# Reshaping a minibinder against a bacterial isochorismatase

The starting design was an 83-residue helical minibinder, set against a group of surface loops on a bacterial isochorismatase. All structures and binding effects described here were computed; none came from measurements.

Target sequence: MKCLLVIDMQEDYVGDSRNVKMYPYNTKELIDLINEKLLEYTSESVIYIVNRFFWELSRKPKRLVNGLSVISNNVFEKRKASCFSNKQLLAYLQNINARELELVGVDGNYCIKASAIDGVVNGYKILFNESLIGIGNHGKFQKTKNTLQRMGIIFKS

Starting binder: MSKKEEEKEVDKLQKEVIKIQKKYAKKQGINFTSEEEIEKKIKVDPKKKKKNLKKILDNLKEDLTDDERELYPGLDKLISLLN

The two are predicted to dock like this:
């Protein structure tokens, strides 16, 4: 089964009140393109990831960004860069016989990079959908892309 | 100990926690800047700040695997200083 991982599309990172210096994305465009991609997937095959770092003491639920289409209840919180640090996510992917993962969201140099690497290590075919991935540091991204390509990660745009 | 001396000691401990955050961010490959450091600009009671710093490190300790714990050899001592 091919699944869509929508990574870190949360108010903190892509919302209007975000720290734009940290998260300088064209957020409206990114949300619209991801919403279009979601039309290609069934509810079962769409997974949303939200992030909370160990230094964030608030227990208020992390919110997916306003305007993002939410077509499933498959929402997993991670506390490390890689979403595979969440064992319930790994268990869900195994239960539905996921084999191929398309990655969209933010940030291509950080959480998505780490998740792509771990996806390969866990035996998944990884599609890095560059047009649907927010990249804050474009200067760093060429090195990131080279690293991921050497690991057999498939880039599409 | 005066409130000013207690604030200075807690601020010293906060700097150690920030060093741990930076090391963690580097190892995880995540973007970390001074804007994501533990909030410095709100003046709070040193005991409350100390409690918050301890809770942050307790969260980290819970998240680390046994292998990852080896990268933070002073973590337990720092937690004990924040009691």
């Amino acid at each position: 089964m091919k699944c869509l991982l929508v990574i870190d599309m949360q108010e903190d990172y892509v919302g209007d009140s975000r720290n734009v210096k940290m998260y300088p994305y064209n957020t409206k465009e990114l949300i619209d393109l991801i919403n279009e991609k979601l039309l290609e997937y069934t509810s079962e095959s769409v997974i949303y990831i939200v992030n909370r770092f160990f230094w964030e003491l608030s227990r208020k639920p992390k919110r997916l960004v306003n305007g993002l289409s939410v077509i499933s209840n498959n929402v997993f919180e991670k506390r490390k860069a890689s979403c595979f640090s969440n064992k319930q996510l790994l268990a869900y992917l195994q239960n539905i016989n996921a084999r191929e993962l398309e990655l969209v969201g933010v940030d291509g140099n950080y959480c998505i990079k780490a998740s792509a690497i771990d996806g390969v290590v866990n035996g998944y075919k990884i599609l890095f959908n560059e047009s649907l991935i927010g990249i804050g540091n474009h200067g760093k991204f060429q090195k990131t892309k080279n690293t991921l390509q050497r690991m057999g990660i498939i880039f599409k745009s | 100990m005066s409130k000013k001396e207690e604030e200075k000691e807690v601020d010293k401990l906060q700097k150690e926690v920030i060093k741990i955050q930076k090391k963690y961010a580097k190892k995880q490959g995540i973007n970390f800047t001074s804007e994501e450091e533990i909030e410095k600009k709100i003046k709070v009671d040193p005991k409350k700040k100390k409690k918050n710093l301890k809770k942050i490190l307790d969260n980290l300790k819970e998240d680390l695997t046994d292998d990852e714990r080896e990268l933070y050899p002073g973590l337990d001592k720092l937690i004990s200083l924040l009691n």

The binder's first and third helices gathered around the target's Phe54, Trp55 and Leu57. The loop after helix 1 reached target Met22, Phe53, Ala81 and Tyr110, while binder Asp63 and Glu68 formed salt bridges with target Arg79 and Lys80. Each variant made several swaps at once in the best design so far. Swapped residues are always the binder's.

## Asn31→Glu, Phe32→Leu, Leu60→Thr

With these swaps in place, the binder was predicted to fall far short of the starting design. Glu31 kept target Tyr110 but lost Met22, while Leu32 still met target Trp55. The smaller, more polar Thr60 only grazed target Phe54, which may have left that ring poorly covered.

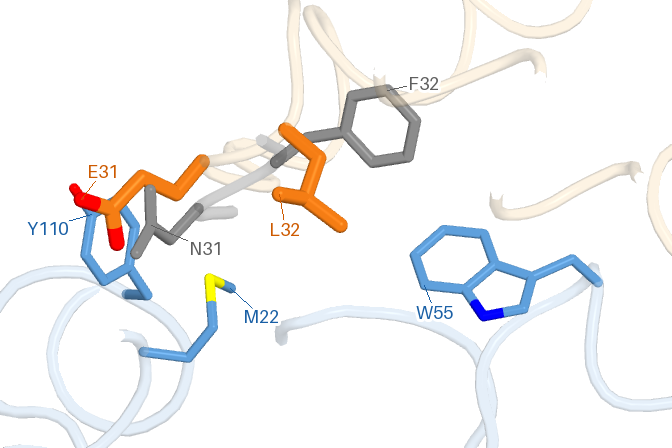
Asn31→Glu and Phe32→Leu near target Met22, Trp55 and Tyr110, with old side chains gray, new ones orange and target residues blue. Dashes in these pictures mark polar contacts in a single prediction; a bond that most other predictions lack is treated as absent in the text.

## Gln28→Met, Ile30→Tyr, Leu60→Glu

In this variant, the predicted bond with the target was far weaker, and no reliable placement emerged. Methionine cannot offer the side-chain hydrogen bond that Gln28 made to the target's Ala81 backbone, and Glu60 put a charge where leucine had met target Phe54. Either could have hurt.

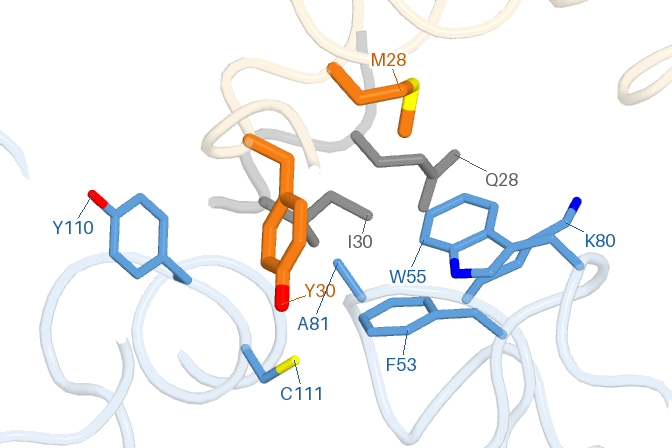
Ile30→Tyr and Gln28→Met, laid onto the earlier pose, near target Phe53, Lys80 and Ala81.

## Asn31→Trp, Leu60→Phe, Asp63→Trp

According to the prediction, these aromatic swaps made the binder worse at holding the target. Trp31 and Phe60 kept their predecessors' partners. Trp63 spread across target Arg52, Phe53, Phe54 and Arg79, but gave up the Arg79 salt bridge and a backbone hydrogen bond to Lys80. Touching more residues did not ensure a better fit.

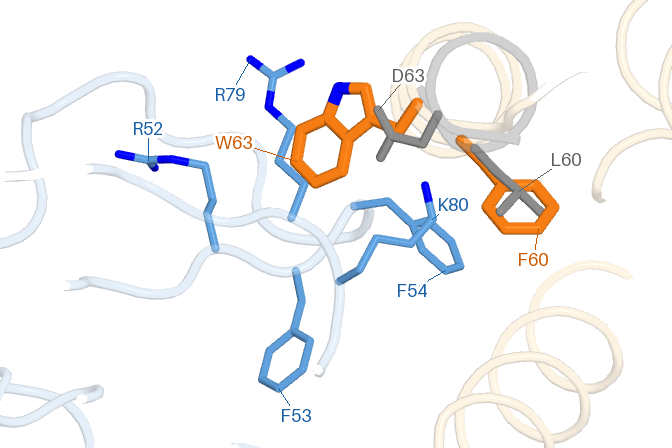
Asp63→Trp and Leu60→Phe beside target Arg52, Phe53, Phe54 and Arg79.

## Ile30→Tyr, Asn31→Glu, Val44→Ile

With this trio in place, the modelled binder underperformed the starting design. Tyr30 added target Tyr110 and Cys111 and a hydrogen bond to the Ala81 backbone. Glu31, however, again left target Met22 and now only brushed Tyr110, perhaps offsetting those gains. Position 44 stayed off the interface.

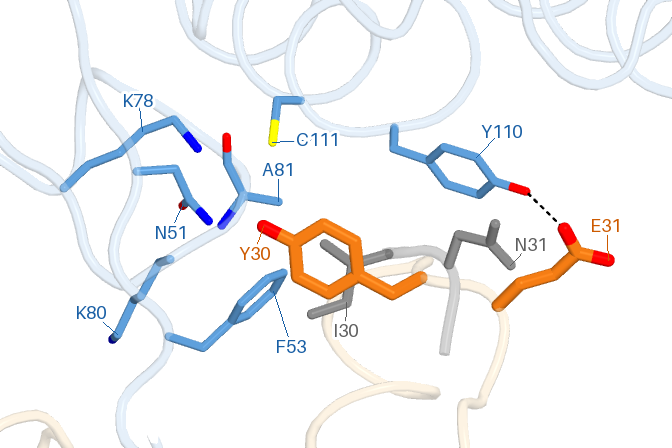
Ile30→Tyr and Asn31→Glu near target Phe53, Ala81, Tyr110 and Cys111.

## Ile30→Thr, Glu36→Trp, Asp63→Ser

This variant's computed hold on the target was far weaker. Thr30 kept target Phe53 and Ala81, and Trp36 found no lasting partner. Ser63 retained the backbone bond to target Lys80 but lost Arg79, plausibly because serine offers neither charge nor much nonpolar surface. Binder Gln28 also lost its hydrogen bond to target Ala81.

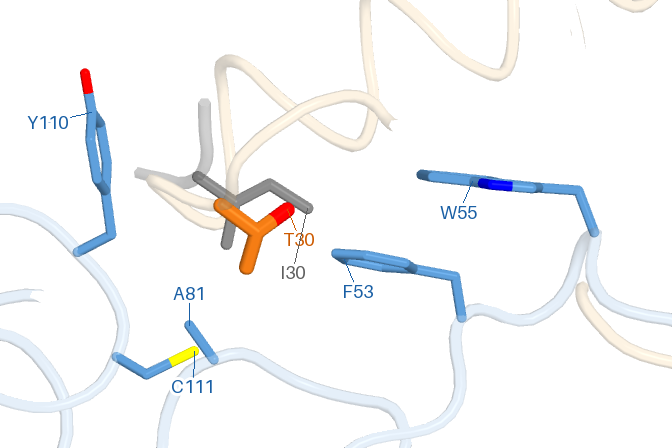
Ile30→Thr near target Phe53, Trp55 and Ala81.

## Asn31→Tyr, Asn52→Ser, Ile56→Val

The prediction had these swaps making the binder far worse at gripping the target, with no trustworthy pose. Asn52 had rested against target Leu57, and Ile56 against Phe54, Trp55 and Leu57. Shortening both may have loosened helix 3, although the bulky Tyr31 could also have contributed.

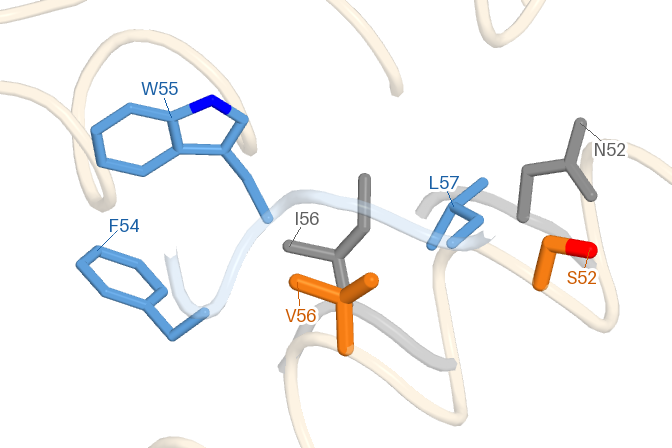
Ile56→Val and Asn52→Ser beside target Phe54, Trp55 and Leu57.

## Gln21→Glu, Gly29→Leu, Glu68→Lys

With these changes, the binder was expected to trail the starting design by a wide margin, and its position was uncertain. Glu21 brought a charge to the site facing target Phe54 and Trp55. Lys68 reversed the charge that had paired with target Lys80, and Leu29 replaced a flexible loop glycine. Each was a plausible liability.

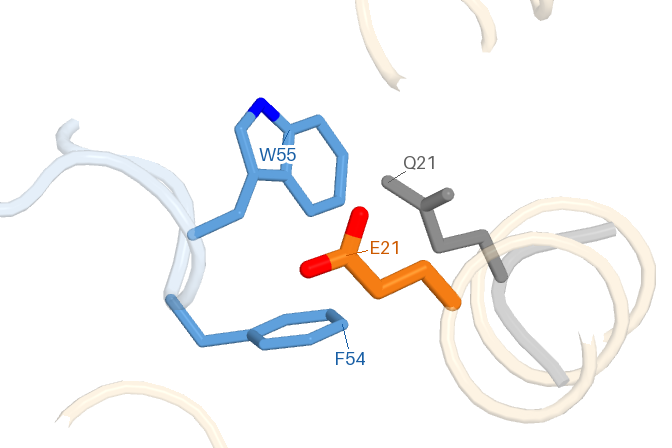
Gln21→Glu beside target Phe54 and Trp55.

## Gln28→Glu, Asn31→Pro, Asp63→Ile

In this variant, the predicted bond was stronger, and all three swaps were carried forward. Glu28 kept the hydrogen bond to target Ala81, while Pro31 kept target Met22 and Tyr110 and may have stiffened the loop. Ile63 traded the salt bridge for contact with target Phe54, Arg79 and Lys80. Arginine and lysine have long hydrocarbon stems, which a compact nonpolar side chain can lean against.

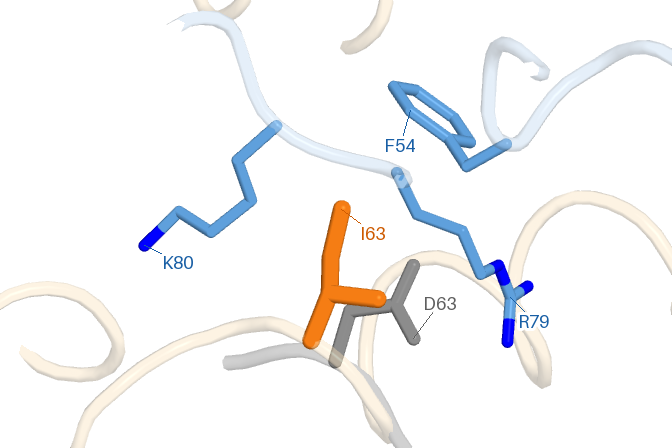
Asp63→Ile among target Phe54, Arg79 and Lys80.

## Lys55→Glu, Leu60→Ile, Glu68→Leu

According to the prediction, these swaps left the binder far worse at holding the target than the best design so far, without a dependable pose. Lys55 had lain against target Leu57. Leu68 could not maintain the salt bridge to target Lys80, and Ile60 changed the shape presented to target Phe54. Their separate effects remained unresolved.

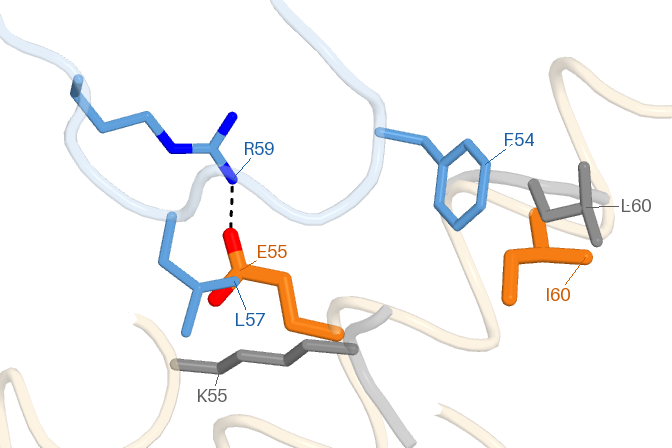
Lys55→Glu and Leu60→Ile near target Phe54, Leu57 and Arg59.

## Gln21→Ile, Thr33→Pro, Lys41→Gln

With these swaps in place, the binder was predicted to outbind the best design so far, and it took over that role. Ile21 met target Phe54 and Trp55 as glutamine had, but with a wholly nonpolar side chain. Pro33 reached Trp55 as binder Phe32 left it. Position 41, previously without a steady partner, now touched target Trp55, Glu56 and Leu57 and hydrogen-bonded to the Leu57 backbone. Together they seem to have enclosed this loop more fully.

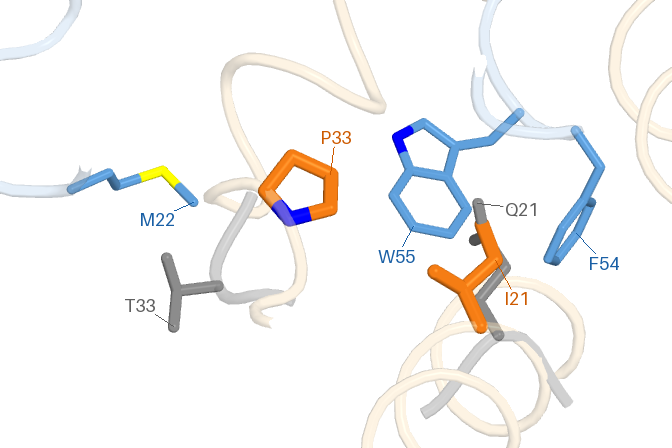
Gln21→Ile and Thr33→Pro near target Met22, Phe54 and Trp55.

## Ala25→Met, Lys27→Leu, Asp58→Glu

Here the modelled bond was about as strong as in the best design so far, so the swaps were not kept. Met25 gained contact with target Phe53, while positions 27 and 58 remained without steady partners. The added contact brought no evident net benefit.

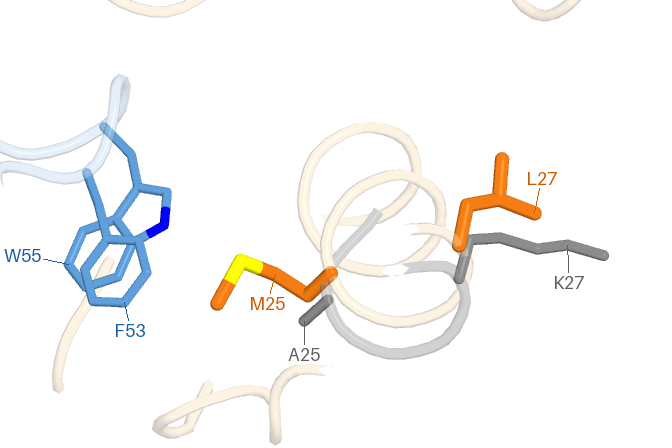
Ala25→Met and Lys27→Leu with target Phe53 and Trp55.

## Ile30→Arg, Pro33→Gln, Glu68→Leu

By the prediction, these swaps weakened the binder's hold. Arg30 hydrogen-bonded to target Asn51 but brought its positive charge close to target Lys78. Gln33 met target Met22 instead of Trp55, Leu68 gave up the Lys80 salt bridge, and binder Gln41 lost its hydrogen bond to target Leu57. The new contacts apparently could not cover these costs.

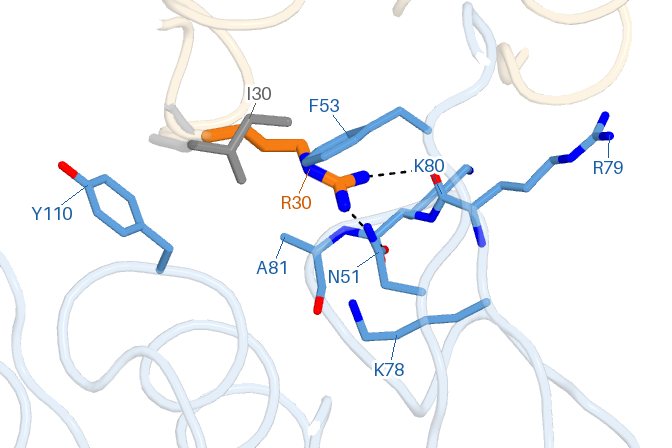
Ile30→Arg near target Asn51, Phe53, Lys78, Lys80 and Ala81.

## Ile30→Val, Ile56→Phe, Asn59→Lys

Carrying these swaps, the modelled binder underperformed the best design so far. Val30 no longer reached target Trp55, and Phe56 lost target Phe54. Lys59 still touched Phe54 but lost both target Arg79 and asparagine's hydrogen bond to the Phe54 backbone. That short amide may suit the spot better than a long, positive side chain.

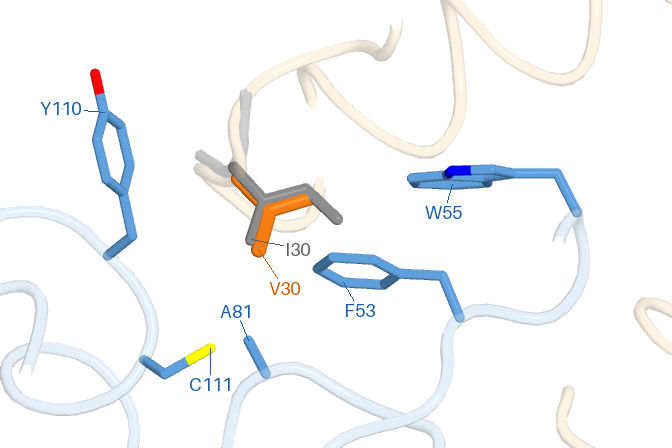
Ile30→Val near target Phe53, Trp55 and Ala81.

## Pro33→Leu, Asn52→Ser, Ile63→Glu

In this variant, the computed bond was weaker. Glu63 restored a salt bridge to target Arg79 but lost Phe54. Leu33 touched target Met22 and Trp55, while Ser52 only skimmed target Leu57, and binder Gln41 lost its hydrogen bond to that residue. Regaining the charge pair apparently did not make up for looser contact along the target's loop.

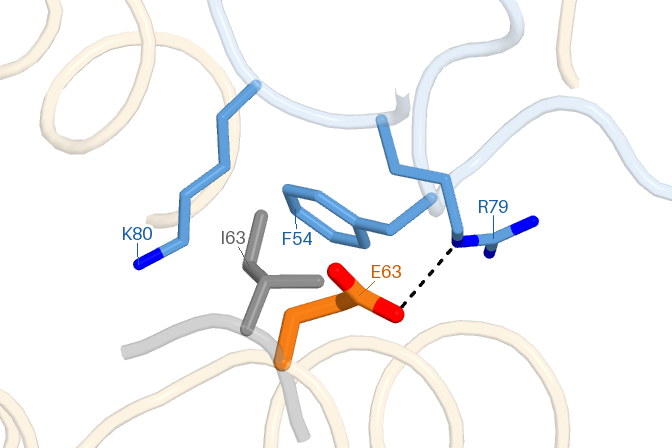
Ile63→Glu beside target Phe54, Arg79 and Lys80.

## Phe32→Pro, Asn52→Asp, Ile56→Met

According to the prediction, these swaps made the binder better at holding the target, and they were carried forward. The contacts did not explain why. Pro32, like phenylalanine, only brushed target Met22, Asp52 kept target Leu57, and Met56 kept target Trp55 and Leu57 but lost Phe54. A stiffer loop or methionine's adaptable shape might have helped.

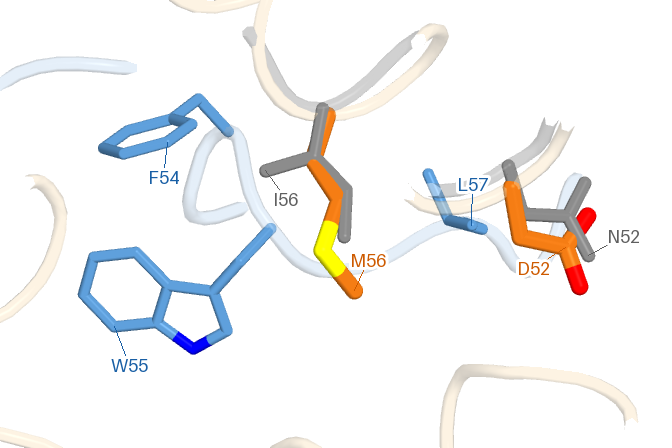
Ile56→Met and Asn52→Asp beside target Phe54, Trp55 and Leu57.

## Glu28→Asp, Ile30→Val, Met56→Leu

With these conservative swaps, the binder was predicted to roughly match the best design so far, which stayed unchanged. Asp28 preserved the hydrogen bond to target Ala81, Val30 touched target Phe53 and Ala81, and Leu56 retained methionine's partners. Similar chemistry seemed to do a similar job.

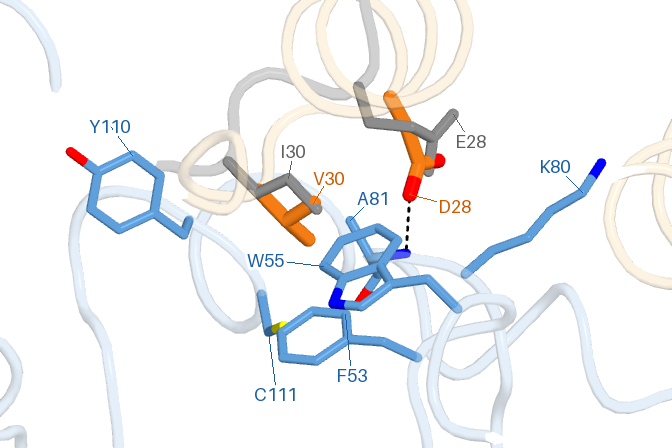
Ile30→Val and Glu28→Asp near target Phe53, Lys80 and Ala81.

## Tyr24→Phe, Ile38→Gln, Leu60→Arg

This variant's predicted bond was far weaker, and the binder shifted on the target. Phe24 touched target Phe53, Trp55 and Lys80 as well as Phe54, but Gln38 lost Trp55, and Arg60 left Phe54 for Leu57. Binder Asp52 and Lys55 came away from target Leu57. Putting polar groups in two nonpolar positions probably unseated the interface.

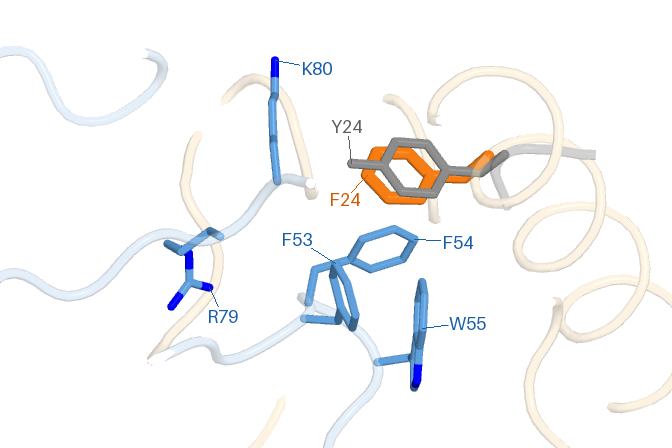
Tyr24→Phe among target Phe53, Phe54, Trp55 and Lys80.

## Ile21→Phe, Asp52→Glu, Glu62→Asp

In the prediction, these swaps made the binder worse at holding the target. Phe21 kept target Phe54 and Trp55, and Glu52 kept target Leu57. Glu62 had by now formed a salt bridge with target Arg79, which Asp62 lost, likely because it was too short.

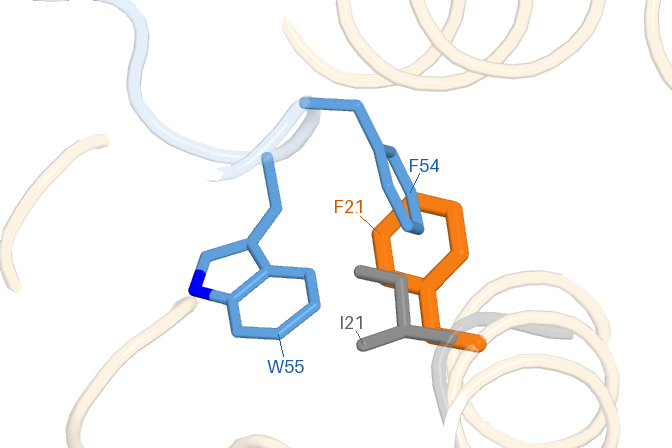
Ile21→Phe beside target Phe54 and Trp55.

## The final design

The best design overall combined Gln21→Ile, Gln28→Glu, Asn31→Pro, Phe32→Pro, Thr33→Pro, Lys41→Gln, Asn52→Asp, Ile56→Met and Asp63→Ile. It was predicted to bind far better than the start, with a confidently modelled interface.

Final binder: MSKKEEEKEVDKLQKEVIKIIKKYAKKEGIPPPSEEEIEKQIKVDPKKKKKDLKKMLDNLKEILTDDERELYPGLDKLISLLN

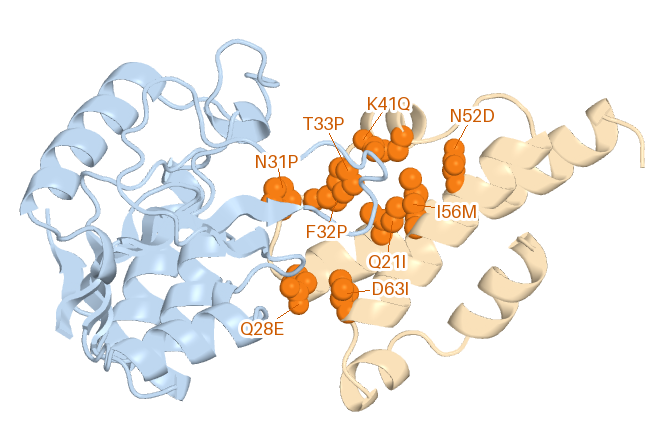
The final complex, with the target pale blue, the binder pale orange and side chains that differ from the start as orange spheres.

## What this target wants

No swap was tested alone, so these preferences are inferences. Above all, the predictions favor close, largely nonpolar cover for target Phe54, Trp55 and Leu57. Binder Ile21, Tyr24, Pro33, Ile38, Leu60 and Ile63 supplied it, along with methionine or leucine at 56. Every variant that replaced Leu60 fared worse. In the binder's loop, the predictions favor isoleucine or perhaps valine at 30, facing target Phe53, followed by prolines, with Pro31 against target Met22 and Tyr110.

Around that core, they favor side chains that hydrogen-bond to the target's backbone: binder Glu28 or Asp28 to Ala81, Gln41 to Leu57, and Asn59 to Phe54. They also favor glutamates at binder positions 62 and 68, paired with target Arg79 and Lys80.

The predictions argue against charged or polar replacements at binder position 60, serine at 52, a positive charge near target Lys78, and abandoning the Lys80 salt bridge. Nor did they reward bulk for its own sake, as larger aromatic side chains often gained contacts in variants that were predicted to bind less well.